# Substitutions in a minibinder against a bacterial cupin

The target is a bacterial cupin domain-containing protein.

Target sequence: MDDQSANSAGSTPSDAQTRQPTIQVTPVGARPSALGAAELFTGTVVVDGMFGPNSHSMGSGALVTFTPGARTAWHAHPVGQILIVTAGQGWIQAWGEERRALHPGDVAWIPPGVKHWHGASATHSMAHIAIQELRDGTAAQWMEHVNDGQYAA

Starting binder: DVRKLTPEELALNLRALEKMFAQLMQLMKDFKEAAKSPNPDEDQIKRLGMAIKYQYEQIMIMMKSTLRGLFADD

In silico complex, binder last:
């Protein structure tokens, strides 16, 4: 079960013109927002897809915005995940470890197979870009929700 | 657990789903194009197959979430 990250890659020309690749720019206003699935998140989360896998790349990316207290379920990525924090104040925690604060400009690398969660602090929203790659068509293994006791720890 | 979606939230998700379906259709067209090549690139074809699988699964997640929110009790 994959996260709601990007499927918005902006490749327009896919016709018979095999020799003319062009730079594709997807304006920020052309990417629809969606609510994060309740199965994958606690609280209100907005996901804006940025890019998805294609004939050349297995990467996917989304801008994910968490309201205060909102967070992912516990999950892991078979190829790992990069988070680039763009706004607000958040947390990240690997299973069995203390949570760590996230601030704008921070880059988190989550190694393959590490069970973790991330989200906003209790008092401030948080936004980050999430980038992950597919293995065998799968980007994430989603697990249980992070309950309030785990969140506060 | 699952709360009822407002009409505005429903419209938001349905618009995103329409885009996701359009992207899936484009991936399928790209797959057919690559498969028709006189010298097919096997790695490209595999990547397209994986992309199609991923896109399908993302659509299913969003559809299930949207429908559960549509039919949730207040």
């Amino acid at each position: 079960m994959d996260d709601q990250s990007a499927n918005s890659a902006g490749s327009t020309p896919s016709d018979a013109q095999t020799r003319q690749p062009t730079i594709q720019v997807t304006p920020v206003g052309a990417r629809p927002s969606a609510l994060g699935a309740a199965e994958l998140f606690t609280g209100t989360v907005v996901v804006d897809g940025m890019f998805g896998p294609n004939s050349h790349s297995m990467g996917s990316g989304a801008l994910v915005t968490f309201t205060p207290g909102a967070r992912t379920a516990w999950h892991a990525h078979p190829v790992g995940q990069i988070l680039i924090v763009t706004a607000g104040q958040g947390w990240i925690q690997a299973w069995g470890e203390e949570r760590r604060a996230l601030h704008p400009g921070d880059v988190a690398w989550i190694p393959p197979g590490v069970k973790h969660w991330h989200g906003a602090s209790a008092t401030h929203s948080m936004a980050h870009i999430a980038i992950q790659e597919l293995r065998d068509g799968t980007a994430a293994q989603w697990m249980e929700h992070v309950n309030d006791g785990q969140y506060a720890a | 657990d699952v709360r009822k979606l407002t009409p505005e939230e429903l419209a938001l998700n349905l618009r995103a789903l329409e885009k996701m379906f359009a992207q899936l259709m484009q991936l399928m067209k790209d797959f057919k194009e690559a498969a028709k090549s006189p010298n097919p690139d096997e790695d490209q074809i595999k990547r397209l197959g994986m992309a199609i699988k991923y896109q399908y699964e993302q659509i299913m997640i969003m559809m299930k979430s949207t429908l559960r929110g549509l039919f949730a009790d207040d």

Every structure and every effect on binding described here comes from computation rather than experiment.

## Along the target's P32–E39 loop

The first trial is S65H, and with it the binder is predicted to bind less avidly. S65, on the binder's helix 2, rests against target A37, and histidine keeps that contact. Farther away, binder M50 loses touch with target D136, and binder K53 loses its hydrogen bond to target T138. Perhaps the larger ring nudges the helix.

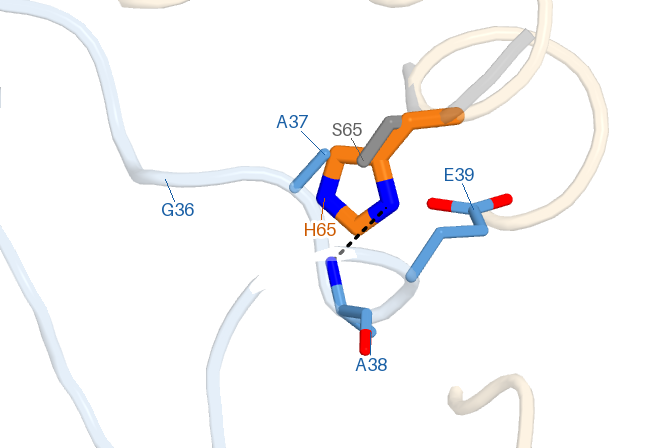
S65H beside target G36, A37, A38 and E39, with the old side chain in gray, the new one in orange and target residues in blue. Only one of the repeated predictions is pictured each time, with dashes for its possible hydrogen bonds; a bond that most other predictions lack is treated as absent in the text.

The modelled grip of the N13V+A16I variant loosens sharply. In the parent's helix 1, N13 hydrogen-bonds to the backbone of target L35 and A16 sits against target P32. The variant has no reliable placement on the target. Valine cannot make that hydrogen bond, and isoleucine may crowd the proline, but this trial cannot separate the two effects.

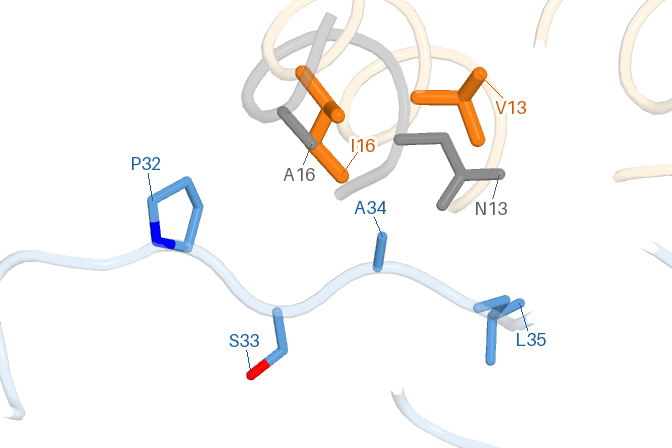
N13V+A16I next to target P32, S33, A34 and L35.

## Across the two helices

The M20Q variant's predicted affinity is about the same as the parent's. Neither side chain at this helix 1 position holds a lasting contact with the target. Elsewhere, binder K53 trades its hydrogen bond to target T138 for contact with G137, and binder S65 gains a hydrogen bond to the backbone of target A38. The starting design remains the parent.

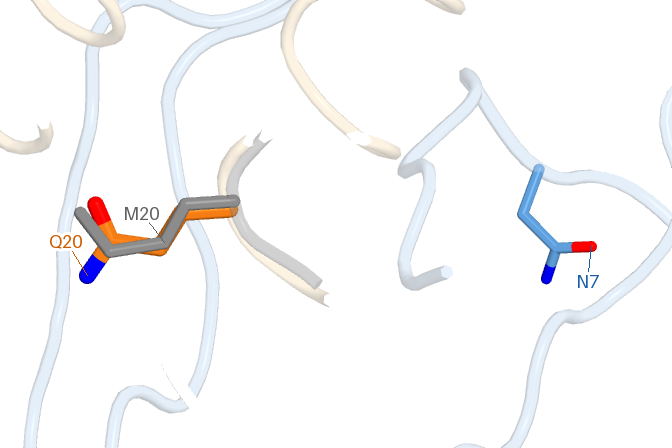
M20Q with target N7.

With L27V+Q55Y, the computed complex seems far more loosely bound. Binder L27 only grazes target P53 and N54, and binder Q55 has no stable contact, yet the variant finds no convincing binding position. Such sparse contacts do not explain the loss. A shorter side chain on helix 1 and a bulkier one on helix 2 might disturb how the helices fit together.

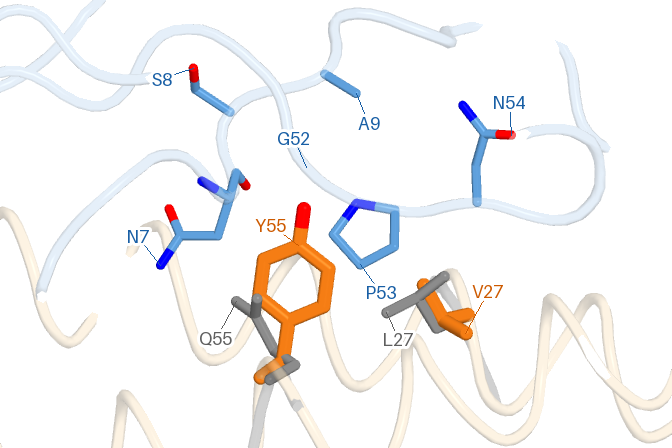
L27V+Q55Y laid onto the parent's pose, near target N7, S8, A9, G52, P53 and N54.

Were the binder to take on Y54G, the predicted result would be a loss of binding. The tyrosine on helix 2 lies against target P53, S60, L134 and A139, a largely nonpolar patch well suited to an aromatic ring. Glycine keeps none of these contacts, and the binder shifts position. The missing ring is the likely cause, though glycine also tends to destabilize helices.

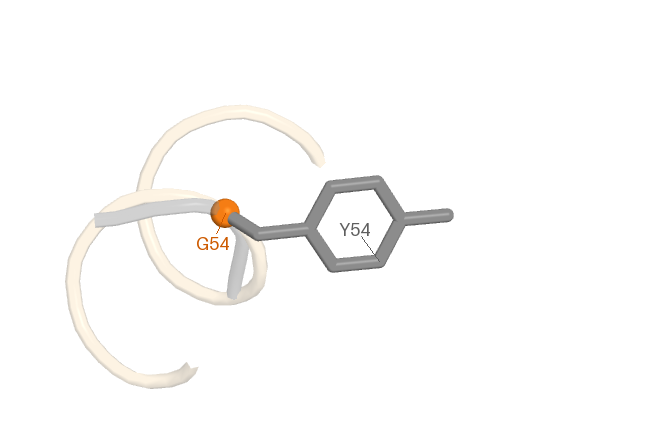
Y54G, with the old binder laid onto the new pose.

With R68Y, the binder is expected to bind much as before. R68, late in helix 2, forms a salt bridge with target E39, whereas tyrosine makes no lasting contact. Binder K64 pairs with E39 instead, which suggests that one nearby positive charge can stand in for another. The parent keeps R68.

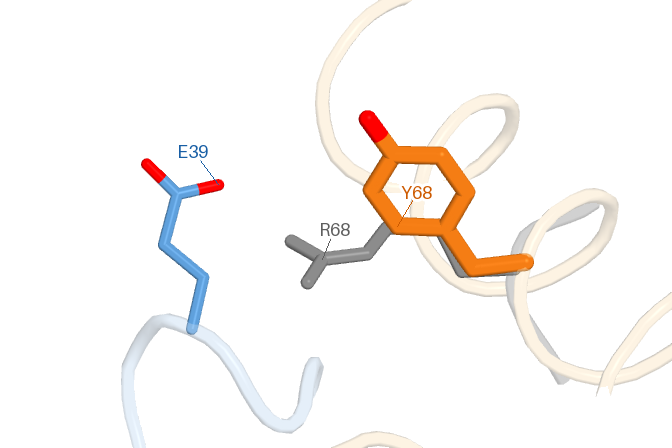
R68Y with target E39.

## Helix 1

The predicted grip of the L12M+F31Y variant tightens. Binder L12 touches target S33 and A34, and the longer, more flexible methionine also reaches L35. Position 31 stays off the target with either ring. Meanwhile, binder R68 gains packing against target E39, and binder K53 loses its hydrogen bond to target T138.

Wider coverage of the loop is a plausible explanation, but Y31 could contribute through the binder's own fold, so neither substitution can claim the credit alone. Both carry forward in the new parent.

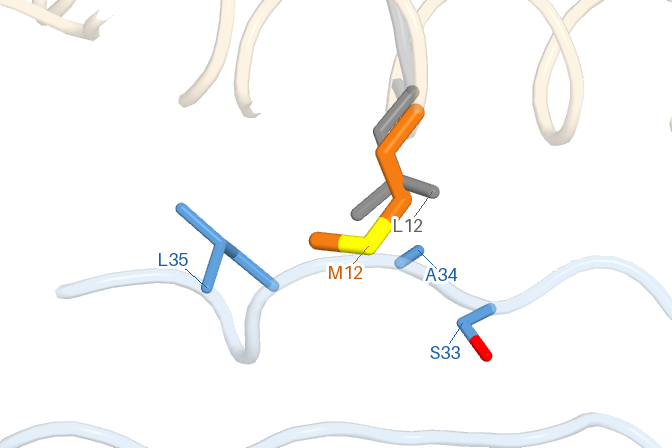
L12M against target S33, A34 and L35.

The A16L variant's computed affinity falls steeply. The parent's alanine fits against target P32, and with leucine the binder has no dependable pose. Leucine is comfortable in helices, so size is the likelier problem. Together with the earlier variant containing isoleucine here, this suggests that the proline leaves room for only a small side chain.

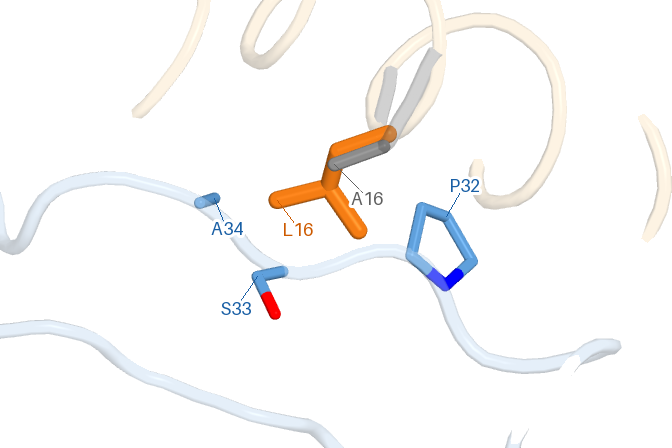
A16L beside target P32, S33 and A34.

With D30S, the modelled complex seems about as tightly bound as the parent's. Neither aspartate nor serine at this binder position engages the target consistently, so the negative charge appears to matter little. The substitution is not kept.

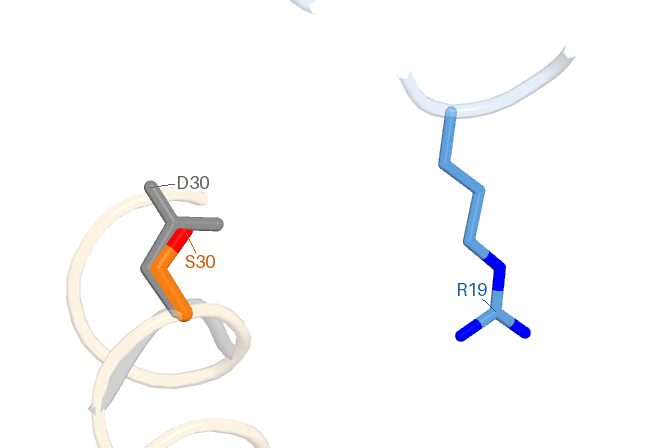
D30S with target R19.

Were the binder to adopt R15K, the expected result would be essentially no change in binding. Binder R15 just brushes target P32, while lysine settles against it, and binder N13 adds a contact with target A34. The swap preserves a long, positively charged side chain, and the added contacts bring no clear benefit. R15 stays.

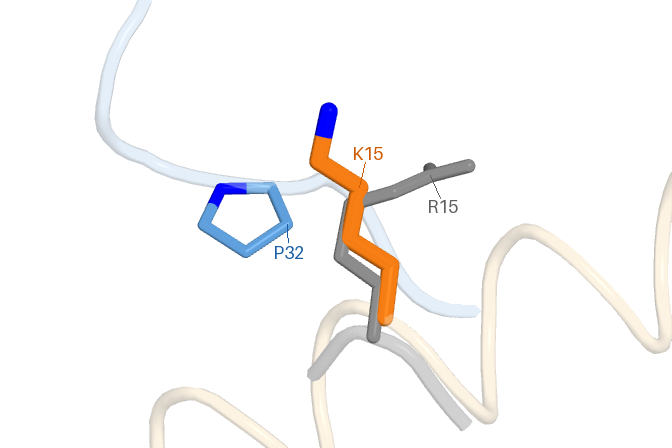
R15K beside target P32.

## The target-facing side of helix 2

With E57R, the binder is predicted to bind about as avidly as before. Binder E57 only skims target G137 and T138, while arginine hydrogen-bonds to both, to G137 through its backbone. Polar groups on a surface can already bond to water, which may be why the new bonds yield no net gain. The parent is unchanged.

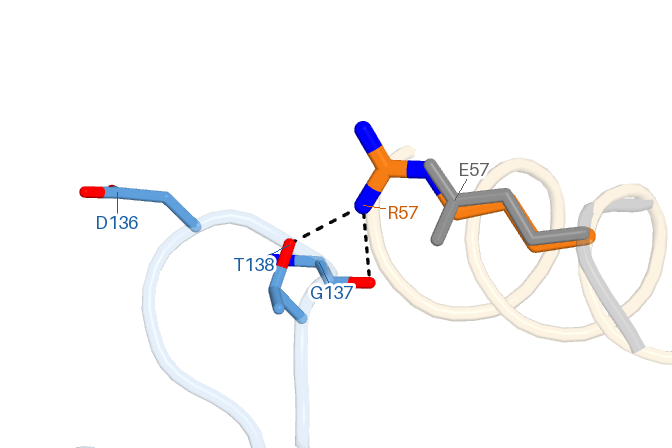
E57R near target D136, G137 and T138.

The computed grip of the I61K variant loosens drastically. In this parent, binder I61 makes only light contact with target A37 and L40, but with lysine the binder no longer docks convincingly. Both target residues are nonpolar, so the likely cost is placing a charge where it has no partner and little water. Even a slight contact can come with strict chemical requirements.

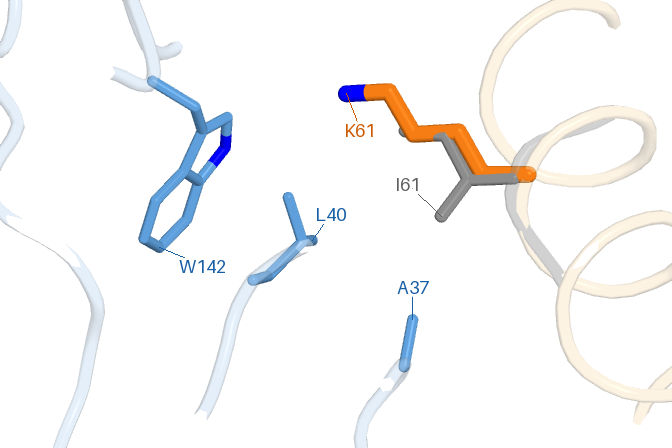
I61K laid onto the parent's pose, near target A37, L40 and W142.

The R47Y variant's predicted affinity holds roughly steady. Binder R47 lies across target S55, H56 and M58 and hydrogen-bonds to the backbone of S55. Tyrosine gives up the bond but covers the same residues, suggesting that surface coverage counts for more here than charge. The parent retains R47.

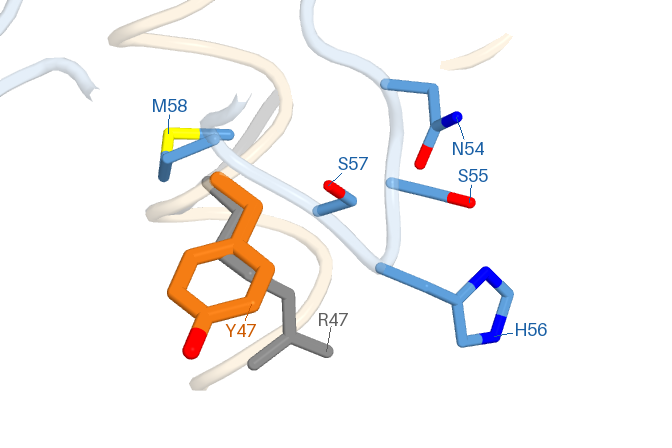
R47Y alongside target N54, S55, H56, S57 and M58.

With M50D, the modelled complex seems more tightly bound. Binder M50 touches target M58, D136 and G137. Aspartate loses M58, keeps the other two, and puts a negative charge close to that of D136, which would ordinarily be unfavorable. However, binder K46, one helical turn away, now forms a salt bridge with D136. The aspartate may help position that lysine, or simply leave it more room. This variant becomes the parent.

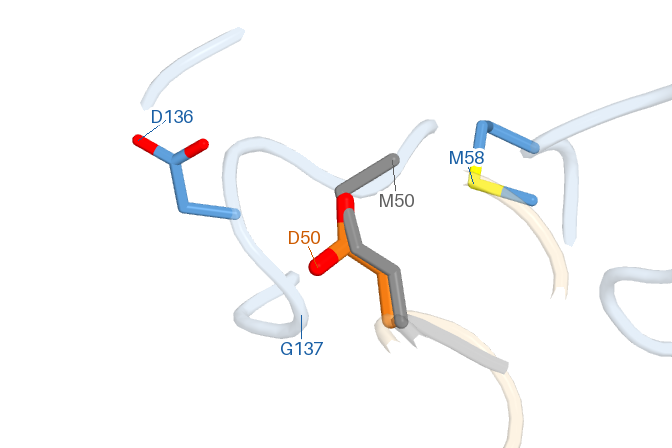
M50D near target M58, D136 and G137.

## Position 12 and the outer positions of helix 2

Were the binder to take on M12K, the predicted result would be a large loss of binding. Binder M12 spreads over target S33, A34 and L35, and the lysine variant has no credible placement. Lysine is similarly long and flexible, so its charged tip is the probable culprit. Leucine and methionine, both nonpolar, each sit against this loop.

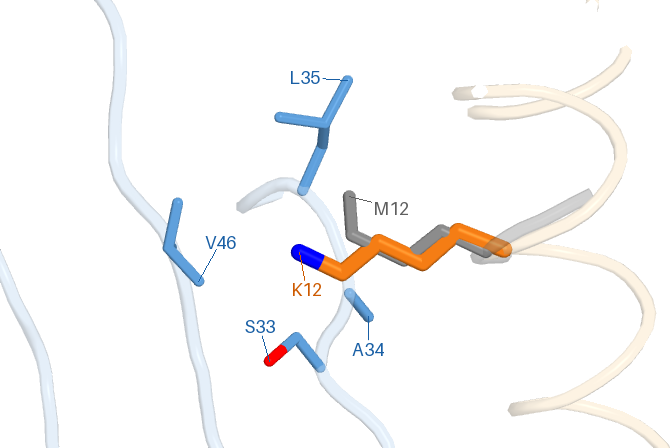
M12K laid onto the parent's pose, near target S33, A34, L35 and V46.

With Y56K, the binder is expected to bind more avidly. Neither tyrosine nor lysine here makes a lasting contact with the target, and the only change at the interface is that binder R68 stops packing against target E39, although their salt bridge remains. The contacts do not explain the gain, which might come from the binder's overall charge or helix stability. Y56K carries forward into the new parent.

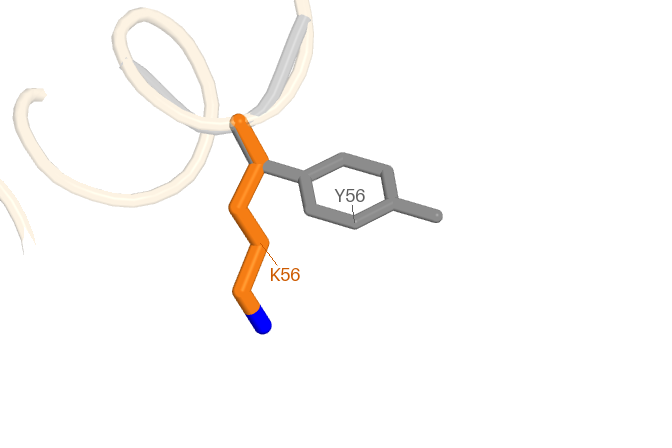
Y56K on the binder, with no target residue close enough to be drawn.

The predicted grip of the F71L variant neither tightens nor loosens appreciably. This position, near the binder's C-terminus, stays clear of the target with either nonpolar side chain, so little appears to depend on the ring. F71 stays.

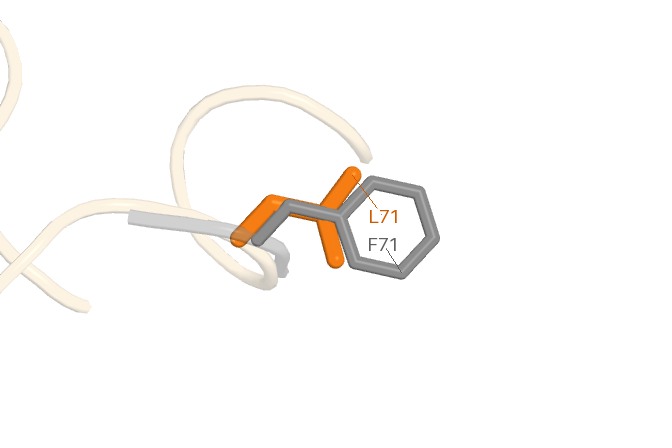
F71L on the binder, with no target residue close enough to be drawn.

## The whole interface

The best design carries L12M+F31Y+M50D+Y56K. It is predicted to bind far better than the starting design, and its interface is modelled with confidence.

Final binder: DVRKLTPEELAMNLRALEKMFAQLMQLMKDYKEAAKSPNPDEDQIKRLGDAIKYQKEQIMIMMKSTLRGLFADD

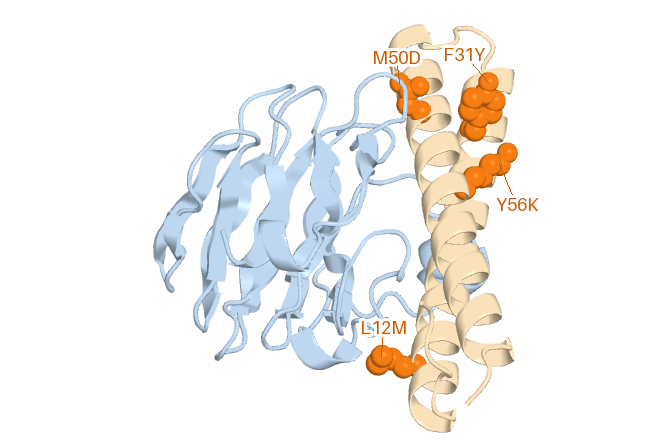
The final complex, with the target in pale blue, the binder in pale orange and the side chains that differ from the start as orange spheres.

## What this target wants

Against the target's P32–L35 stretch, the predictions favor a close fit from binder helix 1, with a nonpolar side chain at 12 and a small one at 16. The best design also keeps binder N13 and its hydrogen bond to the backbone of target L35, although that residue was never changed alone.

On binder helix 2, they favor the large ring of Y54 against target P53, S60, L134 and A139, and a nonpolar residue at 61 near target A37 and L40. At binder position 47, either arginine or tyrosine covers target S55, H56 and M58, and at 65 serine is preferred to histidine.

The target's acidic residues pair with binder lysines and arginines: D136 with K46, which accompanies aspartate at 50, and E39 with R68 or K64. Away from direct contact, lysine is favored over tyrosine at binder position 56, while positions 20, 30 and 71 tolerate the substitutions tried.

The predictions argue against lysine at binder positions 12 and 61, bulk at 16, removing the ring at 54, and the L27V+Q55Y combination. Extra hydrogen bonds alone, such as those from binder position 57, do not assure better predicted binding.